The starting design was a nanobody (VHH) modelled against an MxaD family protein from Actinomycetes.

Target sequence: MTIVQLSKTTTLTAKADEVWSFVSDFGGYASWQPHIDAVEMQADGSRKVDFSRGDSVFDRIAAQDDAARSLTYELVPGQPGPMQHLAATFTVREAGDGSEVEYAIEADVPEEMQDGARVGIGADIDGALDGLNSKFGG

Starting nanobody: QVQLQESGGGLVQPGGSLRLSCAASGFTGNAFFMSWVRQAPGEGREWVSSIDGYYGRAYYADSVKGRFTIARDNVKNTLYLLMDSLKSDDTAVYYCARLDRGPGGLSWGQGTQVTVSS

The predicted pose of the binder on its target:
Amino acid sequence: MTIVQLSKTTTLTAKADEVWSFVSDFGGYASWQPHIDAVEMQADGSRKVDFSRGDSVFDRIAAQDDAARSLTYELVPGQPGPMQHLAATFTVREAGDGSEVEYAIEADVPEEMQDGARVGIGADIDGALDGLNSKFGG
Amino acid sequence: QVQLQESGGGLVQPGGSLRLSCAASGFTGNAFFMSWVRQAPGEGREWVSSIDGYYGRAYYADSVKGRFTIARDNVKNTLYLLMDSLKSDDTAVYYCARLDRGPGGLSWGQGTQVTVSS
């Protein structure tokens, strides 16, 4: 197992609080992330995420700090699959008259899969940031 | 459960071309990513190429850039590796790999032999 880490940033014309209201709405990601077809909130507060590729995952909030505009969520433990300890963090910051969003994903993957995992994770990050840019302009 | 079957390997002379296929069954969507990985005799596995499942963007190891092309046919659920300008160093068993998040998991094919020899 090896750790794959990837993050990207984008700048938006919208204010940080406006962007944060979308990012912190954990059940609402299908409304702005084009690679997500549906989100179904579970009774325990976790969510089922259906991707447009046809795969699904269950994840949950690991940490949320509204003052810092930071949200970390992670795969629910015990799911079958080759990626372990996957965690994603959105951080929204003030930047000039607008905002900056950093989206970072970290996962433990089989070593022979690290190049492919970086490709897939990069596409997920780009999908989320493309969704923010379409919504808020950048 | 996803099953992968490679085909199209064989014996070819240096400078020749081959097209590998990887037929997938047991699923209805695109993978998180798909990859070609090769293993030469007595060596570890070497990443060759990957394609992401959402944008379809292709990535290549430096050793094959400009000679190999990865392509995907979502209608046929088939991944291809078009290999041109083959060299003896390309001799290996070529494996298709698919990663799905969640229950689909990681799938490997059984491999197809490519031998580049005069």
């Amino acid at each position: 197992m090896t750790i794959v880490q990837l993050s990207k940033t984008t700048t938006l014309t919208a204010k940080a609080d406006e962007v944060w209201s979308f990012v912190s709405d954990f059940g609402g990601y299908a409304s702005w992330q084009p690679h997500i077809d549906a989100v179904e909130m579970q009774a325990d507060g976790s969510r089922k995420v259906d991707f447009s590729r046809g795969d699904s995952v269950f994840d949950r909030i690991a940490a949320q700090d509204d003052a810092a505009r930071s949200l970390t969520y992670e795969l629910v433990p015990g799911q079958p699959g080759p990626m372990q300890h996957l965690a994603a963090t959105f951080t929204v910051r003030e930047a000039g008259d607008g905002s900056e969003v950093e989206y970072a994903i970290e996962a433990d993957v089989p070593e022979e899969m690290q190049d492919g995992a970086r490709v897939g994770i990069g596409a997920d990050i780009d999908g989320a940031l493309d969704g923010l840019n379409s919504k808020f302009g950048g | 459960q996803v099953q992968l079957q490679e085909s199209g390997g064989g014996l070819v002379q240096p400078g020749g071309s081959l097209r590998l296929s990887c037929a997938a069954s047991g699923f209805t969507g695109n993978a998180f990513f798909m990859s070609w990985v090769r293993q030469a005799p007595g060596e570890g596995r070497e990443w060759v190429s990957s394609i992401d499942g959402y944008y379809g963007r292709a990535y290549y190891a430096d050793s094959v850039k400009g000679r190999f092309t990865i392509a995907r046919d979502n209608v046929k659920n088939t991944l291809y590796l078009l290999m041109d300008s083959l060299k003896s160093d390309d001799t290996a068993v070529y494996y298709c790999a698919r990663l799905d998040r969640g229950p689909g998991g990681l799938s490997w094919g059984q491999g197809t032999q490519v031998t580049v020899s005069s």

The nanobody lay along the target's helical stretch from Glu112 to Asp130. Its CDR1 residues Phe32 and Phe33 covered the target's Gly120 and Gly116, respectively, while CDR2 followed the helix from Val119 onward and framework residues Trp47 and Trp108 met its beginning. CDR3 reached the neighbouring target strands and the loop carrying Pro82 and Met83.

Residues are numbered sequentially along each chain, not by an antibody scheme. All structures and binding effects described here were computed, not measured. Each variant was compared with its parent, the best design up to that point.

## Serine 50 to methionine

Changing serine 50 to methionine in CDR2 gave a variant that ranked far worse than the parent. The serine had rested against the target's Val119, and with methionine the nanobody could not be placed reliably. The longer side chain probably lacked room against the helix.

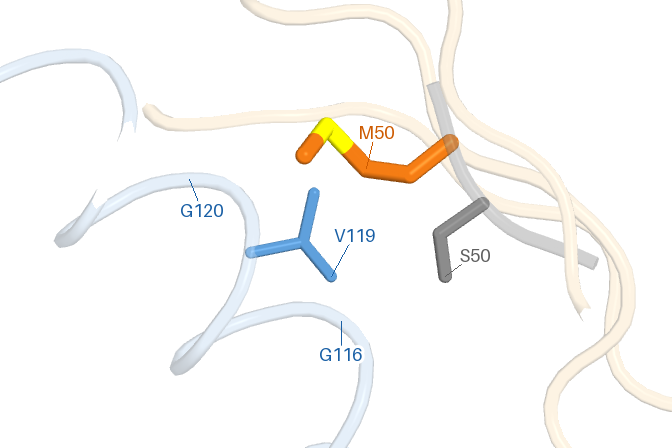
Serine 50 (gray) to methionine (orange), with target residues Gly116, Val119 and Gly120 in blue. Throughout, dashed lines are the polar contacts of just the one model drawn; the text follows the consensus of the predictions, so the two can differ.

## Glycine 104 to leucine

The CDR3 replacement of glycine 104 to leucine scored above the parent and was carried forward. Neither residue made a lasting contact with the target. Nearby, the binder's Arg101 gained a backbone hydrogen bond to target Asp55, although its Asp100 also came near that like charge. Leucine may have helped indirectly by restricting a flexible loop.

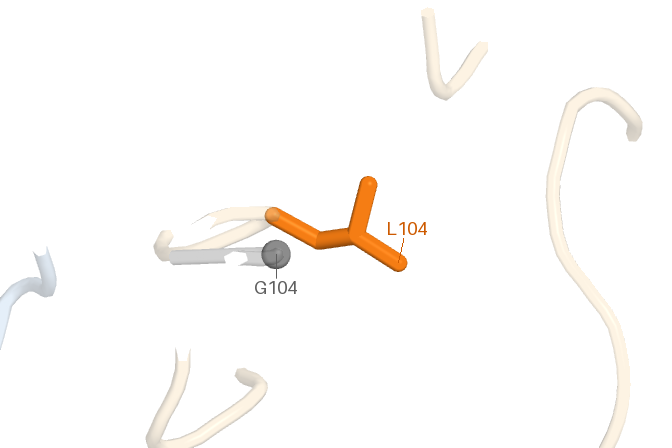
Glycine 104 to leucine, with no target residue near enough to be drawn.

## Tyrosine 55 to phenylalanine

With tyrosine 55 changed to phenylalanine in CDR2, the design scored far below the parent. The ring still lay against the target's Ala123, Asp126 and Gly127, but the hydrogen bonds to Asp130 and to the backbone of Asp126 and Gly127 disappeared. The binder's Phe32 and Leu99 also lost contact with target Arg53 and Met113, respectively. Since only a hydroxyl was removed, that group appeared to be an important anchor.

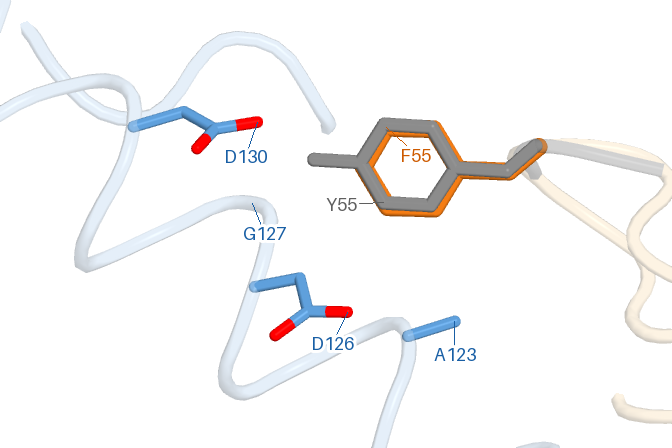
Tyrosine 55 to phenylalanine, beside target Ala123, Asp126, Gly127 and Asp130.

## Leucine 106 to phenylalanine

Leucine 106 to phenylalanine, in CDR3, ranked worse. In the parent, leucine touched the target's Pro110 and Met113; the ring kept Met113 and exchanged Pro110 for Pro82 and Glu112. The binder's Tyr54 lost contact with target Arg53, and its Arg101 lost the backbone hydrogen bond to Asp55, suggesting that the added bulk shifted the fit elsewhere.

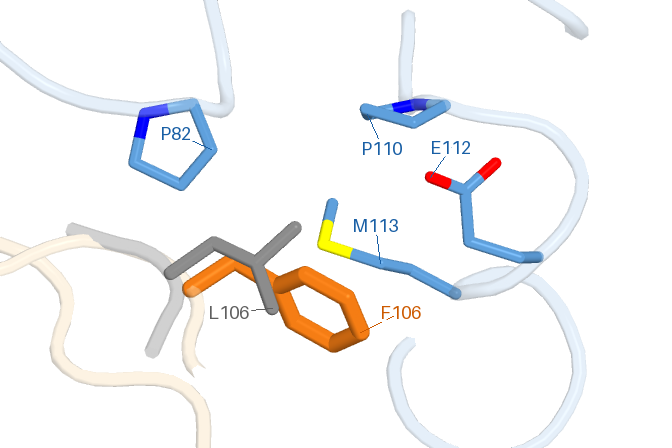
Leucine 106 to phenylalanine, among target Pro82, Pro110, Glu112 and Met113.

## Phenylalanine 33 to tryptophan

The variant carrying phenylalanine 33 to tryptophan in CDR1 ranked far worse. Phenylalanine had covered the target's Met113, Gly116 and Ala117, where small residues let a flat ring approach the helix. Tryptophan yielded no dependable binding arrangement, probably because its double ring was too large.

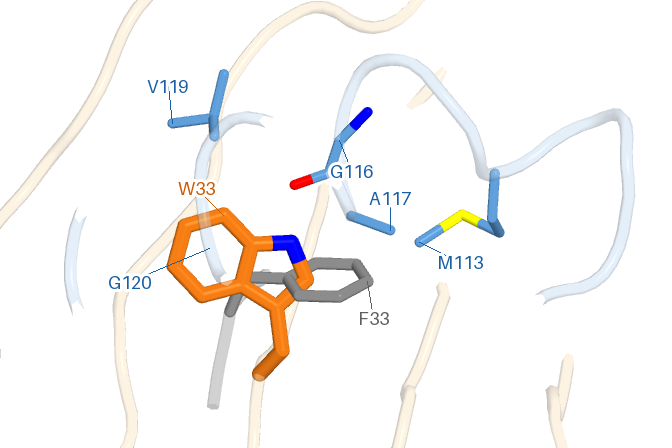
Phenylalanine 33 to tryptophan, facing target Met113, Gly116 and Ala117.

## Tyrosine 54 to phenylalanine

Changing tyrosine 54 to phenylalanine in CDR2 produced a variant that ranked better and became the parent. The ring stayed against the target's Pro34 and His35 but gave up a hydrogen bond to the Pro34 backbone and contact with Arg53. In CDR3, Asp100 moved away from target Asp55, and Arg101 lost its backbone hydrogen bond to it. The hydroxyl may not have repaid the cost of shedding water, though reduced charge repulsion could also have contributed.

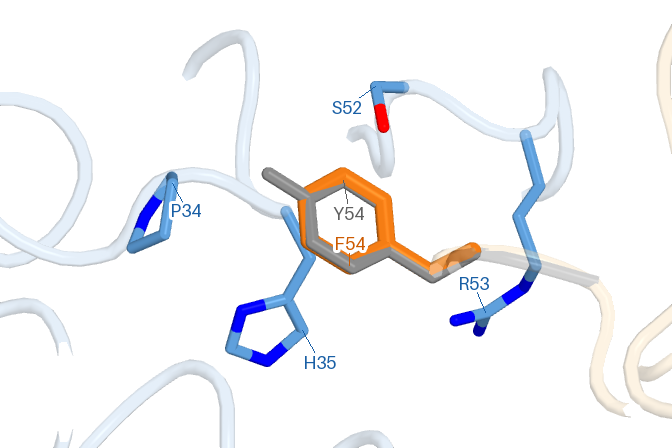
Tyrosine 54 to phenylalanine, near target Pro34, His35, Ser52 and Arg53.

## Arginine 101 to phenylalanine

Arginine 101 to phenylalanine, in CDR3, scored above the parent and was retained. Arginine had touched the target's Phe51 and Val57 and formed a salt bridge with Asp124, but sat near the positive Arg53. Phenylalanine contacted Phe51, Arg53, Asp55, Val57, Met83 and Leu86 and restored the backbone hydrogen bond to Asp55.

Filling this largely hydrophobic pocket and removing the repulsion from Arg53 apparently outweighed several costs. The salt bridge was gone, the binder's Ala97 and Leu99 left target Met113, and its Asp100 again approached Asp55.

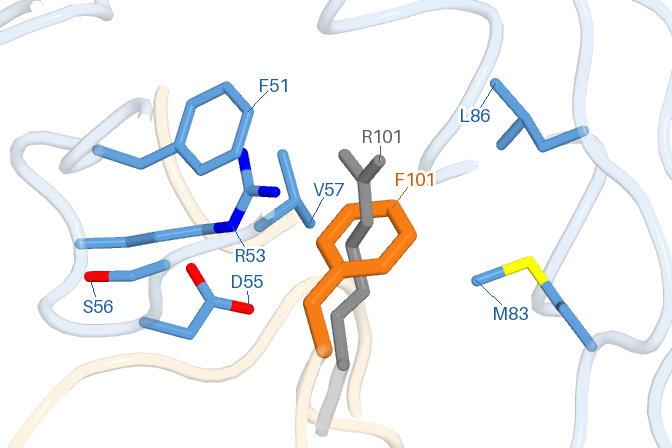
Arginine 101 to phenylalanine, with target Phe51, Arg53, Asp55, Val57, Met83 and Leu86.

## Phenylalanine 32 to aspartate

The CDR1 replacement of phenylalanine 32 to aspartate scored far below the parent. The ring had bridged the target's Arg53, Met83, Gly120 and Ile121, whereas the variant had no reliably predicted position. Aspartate probably left a cavity and brought charge into a mostly nonpolar site.

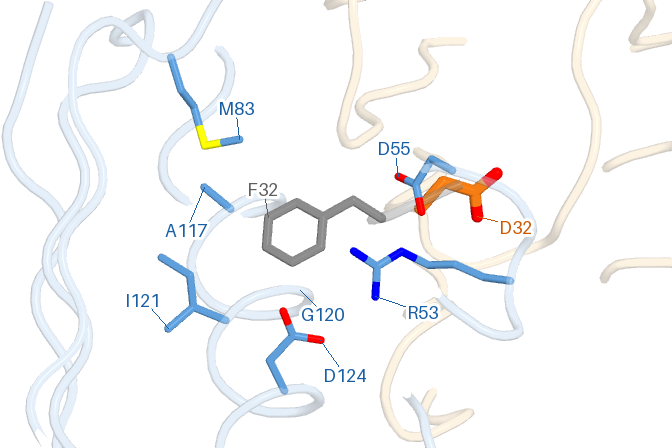
Phenylalanine 32 to aspartate, overlaid on the parent's pose near target Arg53, Met83, Gly120 and Ile121.

## Phenylalanine 27 to arginine

Phenylalanine 27 to arginine, also in CDR1, ranked about level with the parent, which was kept. Phenylalanine had leaned on the target's Gly54, and arginine only grazed it. Tolerance of so different a side chain suggested that this contact contributed little.

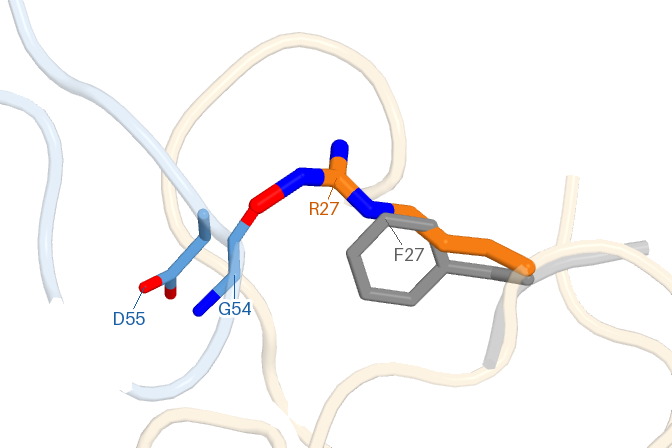
Phenylalanine 27 to arginine, beside target Gly54 and Asp55.

## Phenylalanine 32 to glutamine

When phenylalanine 32 was changed to glutamine, the variant ranked far worse. No convincing complex emerged without the ring's contacts to target Arg53, Met83, Gly120 and Ile121. Because glutamine is neutral, charge alone could not explain both results at this position; loss of the large hydrophobic group was the likelier common cause.

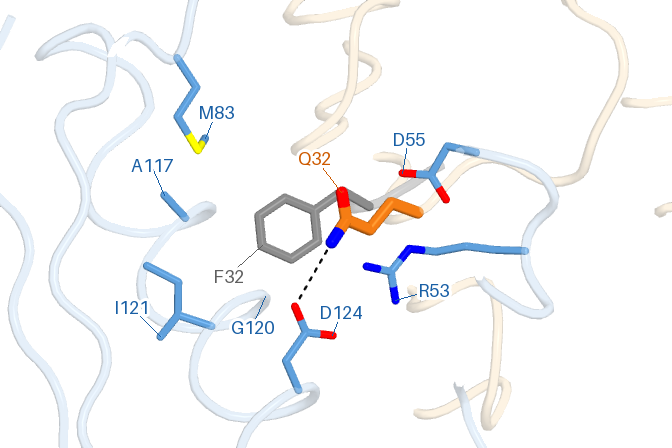
Phenylalanine 32 to glutamine, among target Arg53, Met83, Gly120 and Ile121.

## Phenylalanine 33 to leucine

Phenylalanine 33 to leucine scored far below the parent. Leucine kept the target's Gly116 but lost Met113 and Ala117. The binder's Phe32 also lost target Met83, and its Ser50 and Asp52 lost Val119; new contacts from its Trp47 and Ala97 did not compensate. Together with the tryptophan result, this pointed to a site matched to phenylalanine in both size and shape.

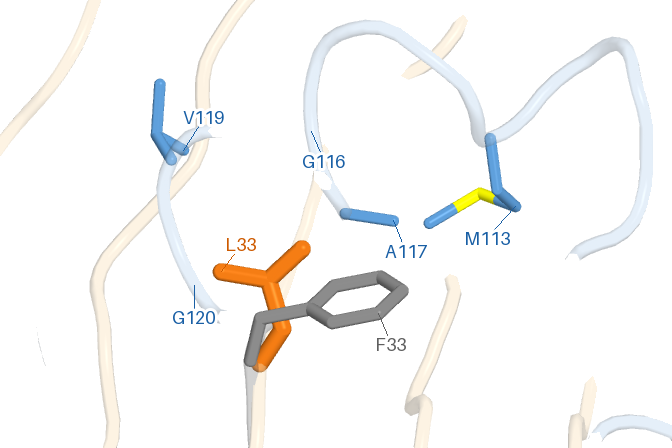
Phenylalanine 33 to leucine, opposite target Met113, Gly116, Ala117 and Val119.

## Asparagine 30 to glutamate

Changing asparagine 30 to glutamate in CDR1 left the design ranking far worse. Both residues lay against the target's Arg53 and shared a backbone-to-backbone hydrogen bond with it, and glutamate formed no salt bridge despite the opposite charge. Elsewhere, the binder's Asp100 merely moved away from target Asp55. The contacts did not explain the drop.

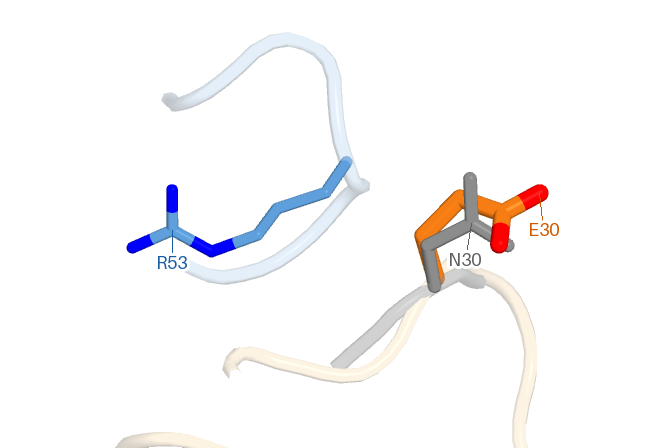
Asparagine 30 to glutamate, next to target Arg53.

## Glycine 53 to serine

The CDR2 variant with glycine 53 changed to serine scored far below the parent. Serine settled against the target's Arg53, which glycine had only brushed, and the binder's Ala97 regained target Met113. However, the binder's Asp52 lost Val119, and its Phe101 lost both the Arg53 contact and the backbone hydrogen bond to Asp55. Even a small side chain may have displaced Arg53 or altered the CDR2 turn.

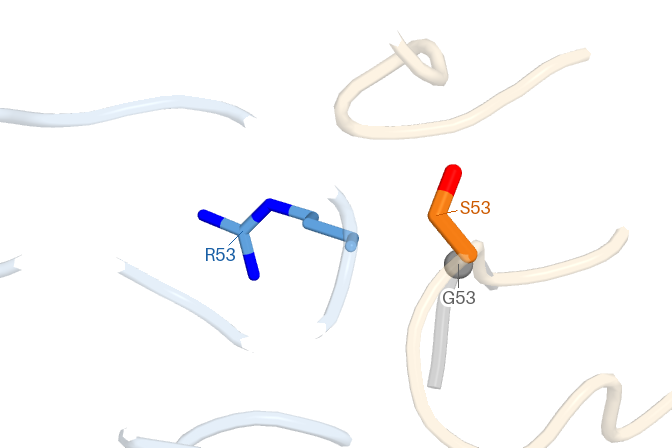
Binder glycine 53 to serine, beside target Arg53.

## Alanine 31 to isoleucine

Alanine 31 to isoleucine, in CDR1, ranked far worse. Alanine had made only marginal contact with the target's Arg53, yet the variant's placement became uncertain. The bulky, branched side chain may have crowded Arg53 or distorted the loop presenting Phe32 and Phe33.

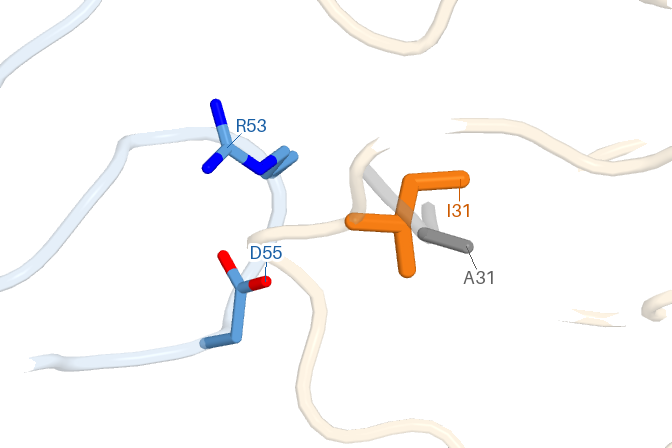
Alanine 31 to isoleucine, overlaid on the parent's pose near target Arg53 and Asp55.

## Tyrosine 55 to leucine

The replacement of tyrosine 55 to leucine scored below the parent. Leucine retained only the target's Ala123 and made none of tyrosine's hydrogen bonds. The binder's Phe54 and Leu99 gained contacts with target Ala123 and Met83, respectively, while its Arg57 approached the like-charged target Lys8. This again implicated the hydroxyl, although the contacts did not clearly show why leucine cost less than phenylalanine.

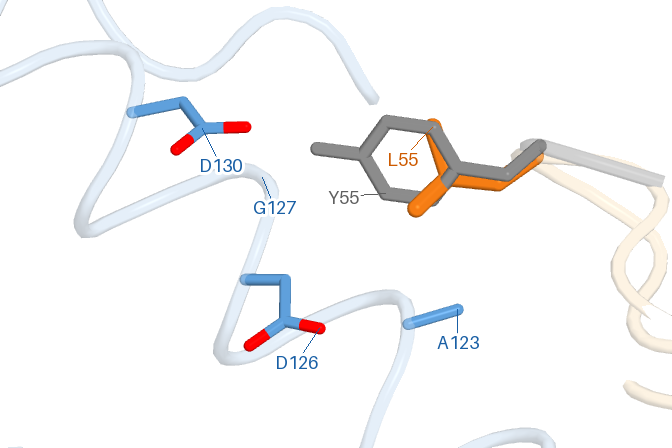
Tyrosine 55 to leucine, with target Ala123, Asp126, Gly127 and Asp130.

## The best design and the target's preferences

The best design combined glycine 104 to leucine, tyrosine 54 to phenylalanine and arginine 101 to phenylalanine. It ranked far better than the starting design, and its interface was predicted with confidence.

Final nanobody: QVQLQESGGGLVQPGGSLRLSCAASGFTGNAFFMSWVRQAPGEGREWVSSIDGFYGRAYYADSVKGRFTIARDNVKNTLYLLMDSLKSDDTAVYYCARLDFGPLGLSWGQGTQVTVSS

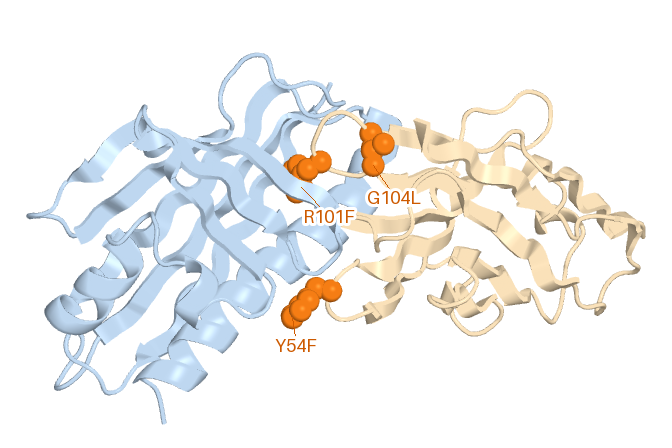
The final complex, with the target in pale blue, the binder in pale orange and the replaced side chains as orange spheres.

The predictions favored a binder built around aromatic side chains: Phe32 and Phe33 against the target's helix, Phe101 in the adjoining hydrophobic pocket, and Phe54 on the target's Pro34 and His35. Position 55 did best with tyrosine, whose hydroxyl could hydrogen-bond to the helix. Leucine was preferred to glycine at 104 without any steady target contact, and position 27 tolerated arginine.

The predictions also favored keeping binder positions 31, 50 and 53 small, with asparagine at 30 and leucine at 106. They argued against polar residues at 32, a larger or non-aromatic side chain at 33, and added bulk that gained a local contact while loosening others.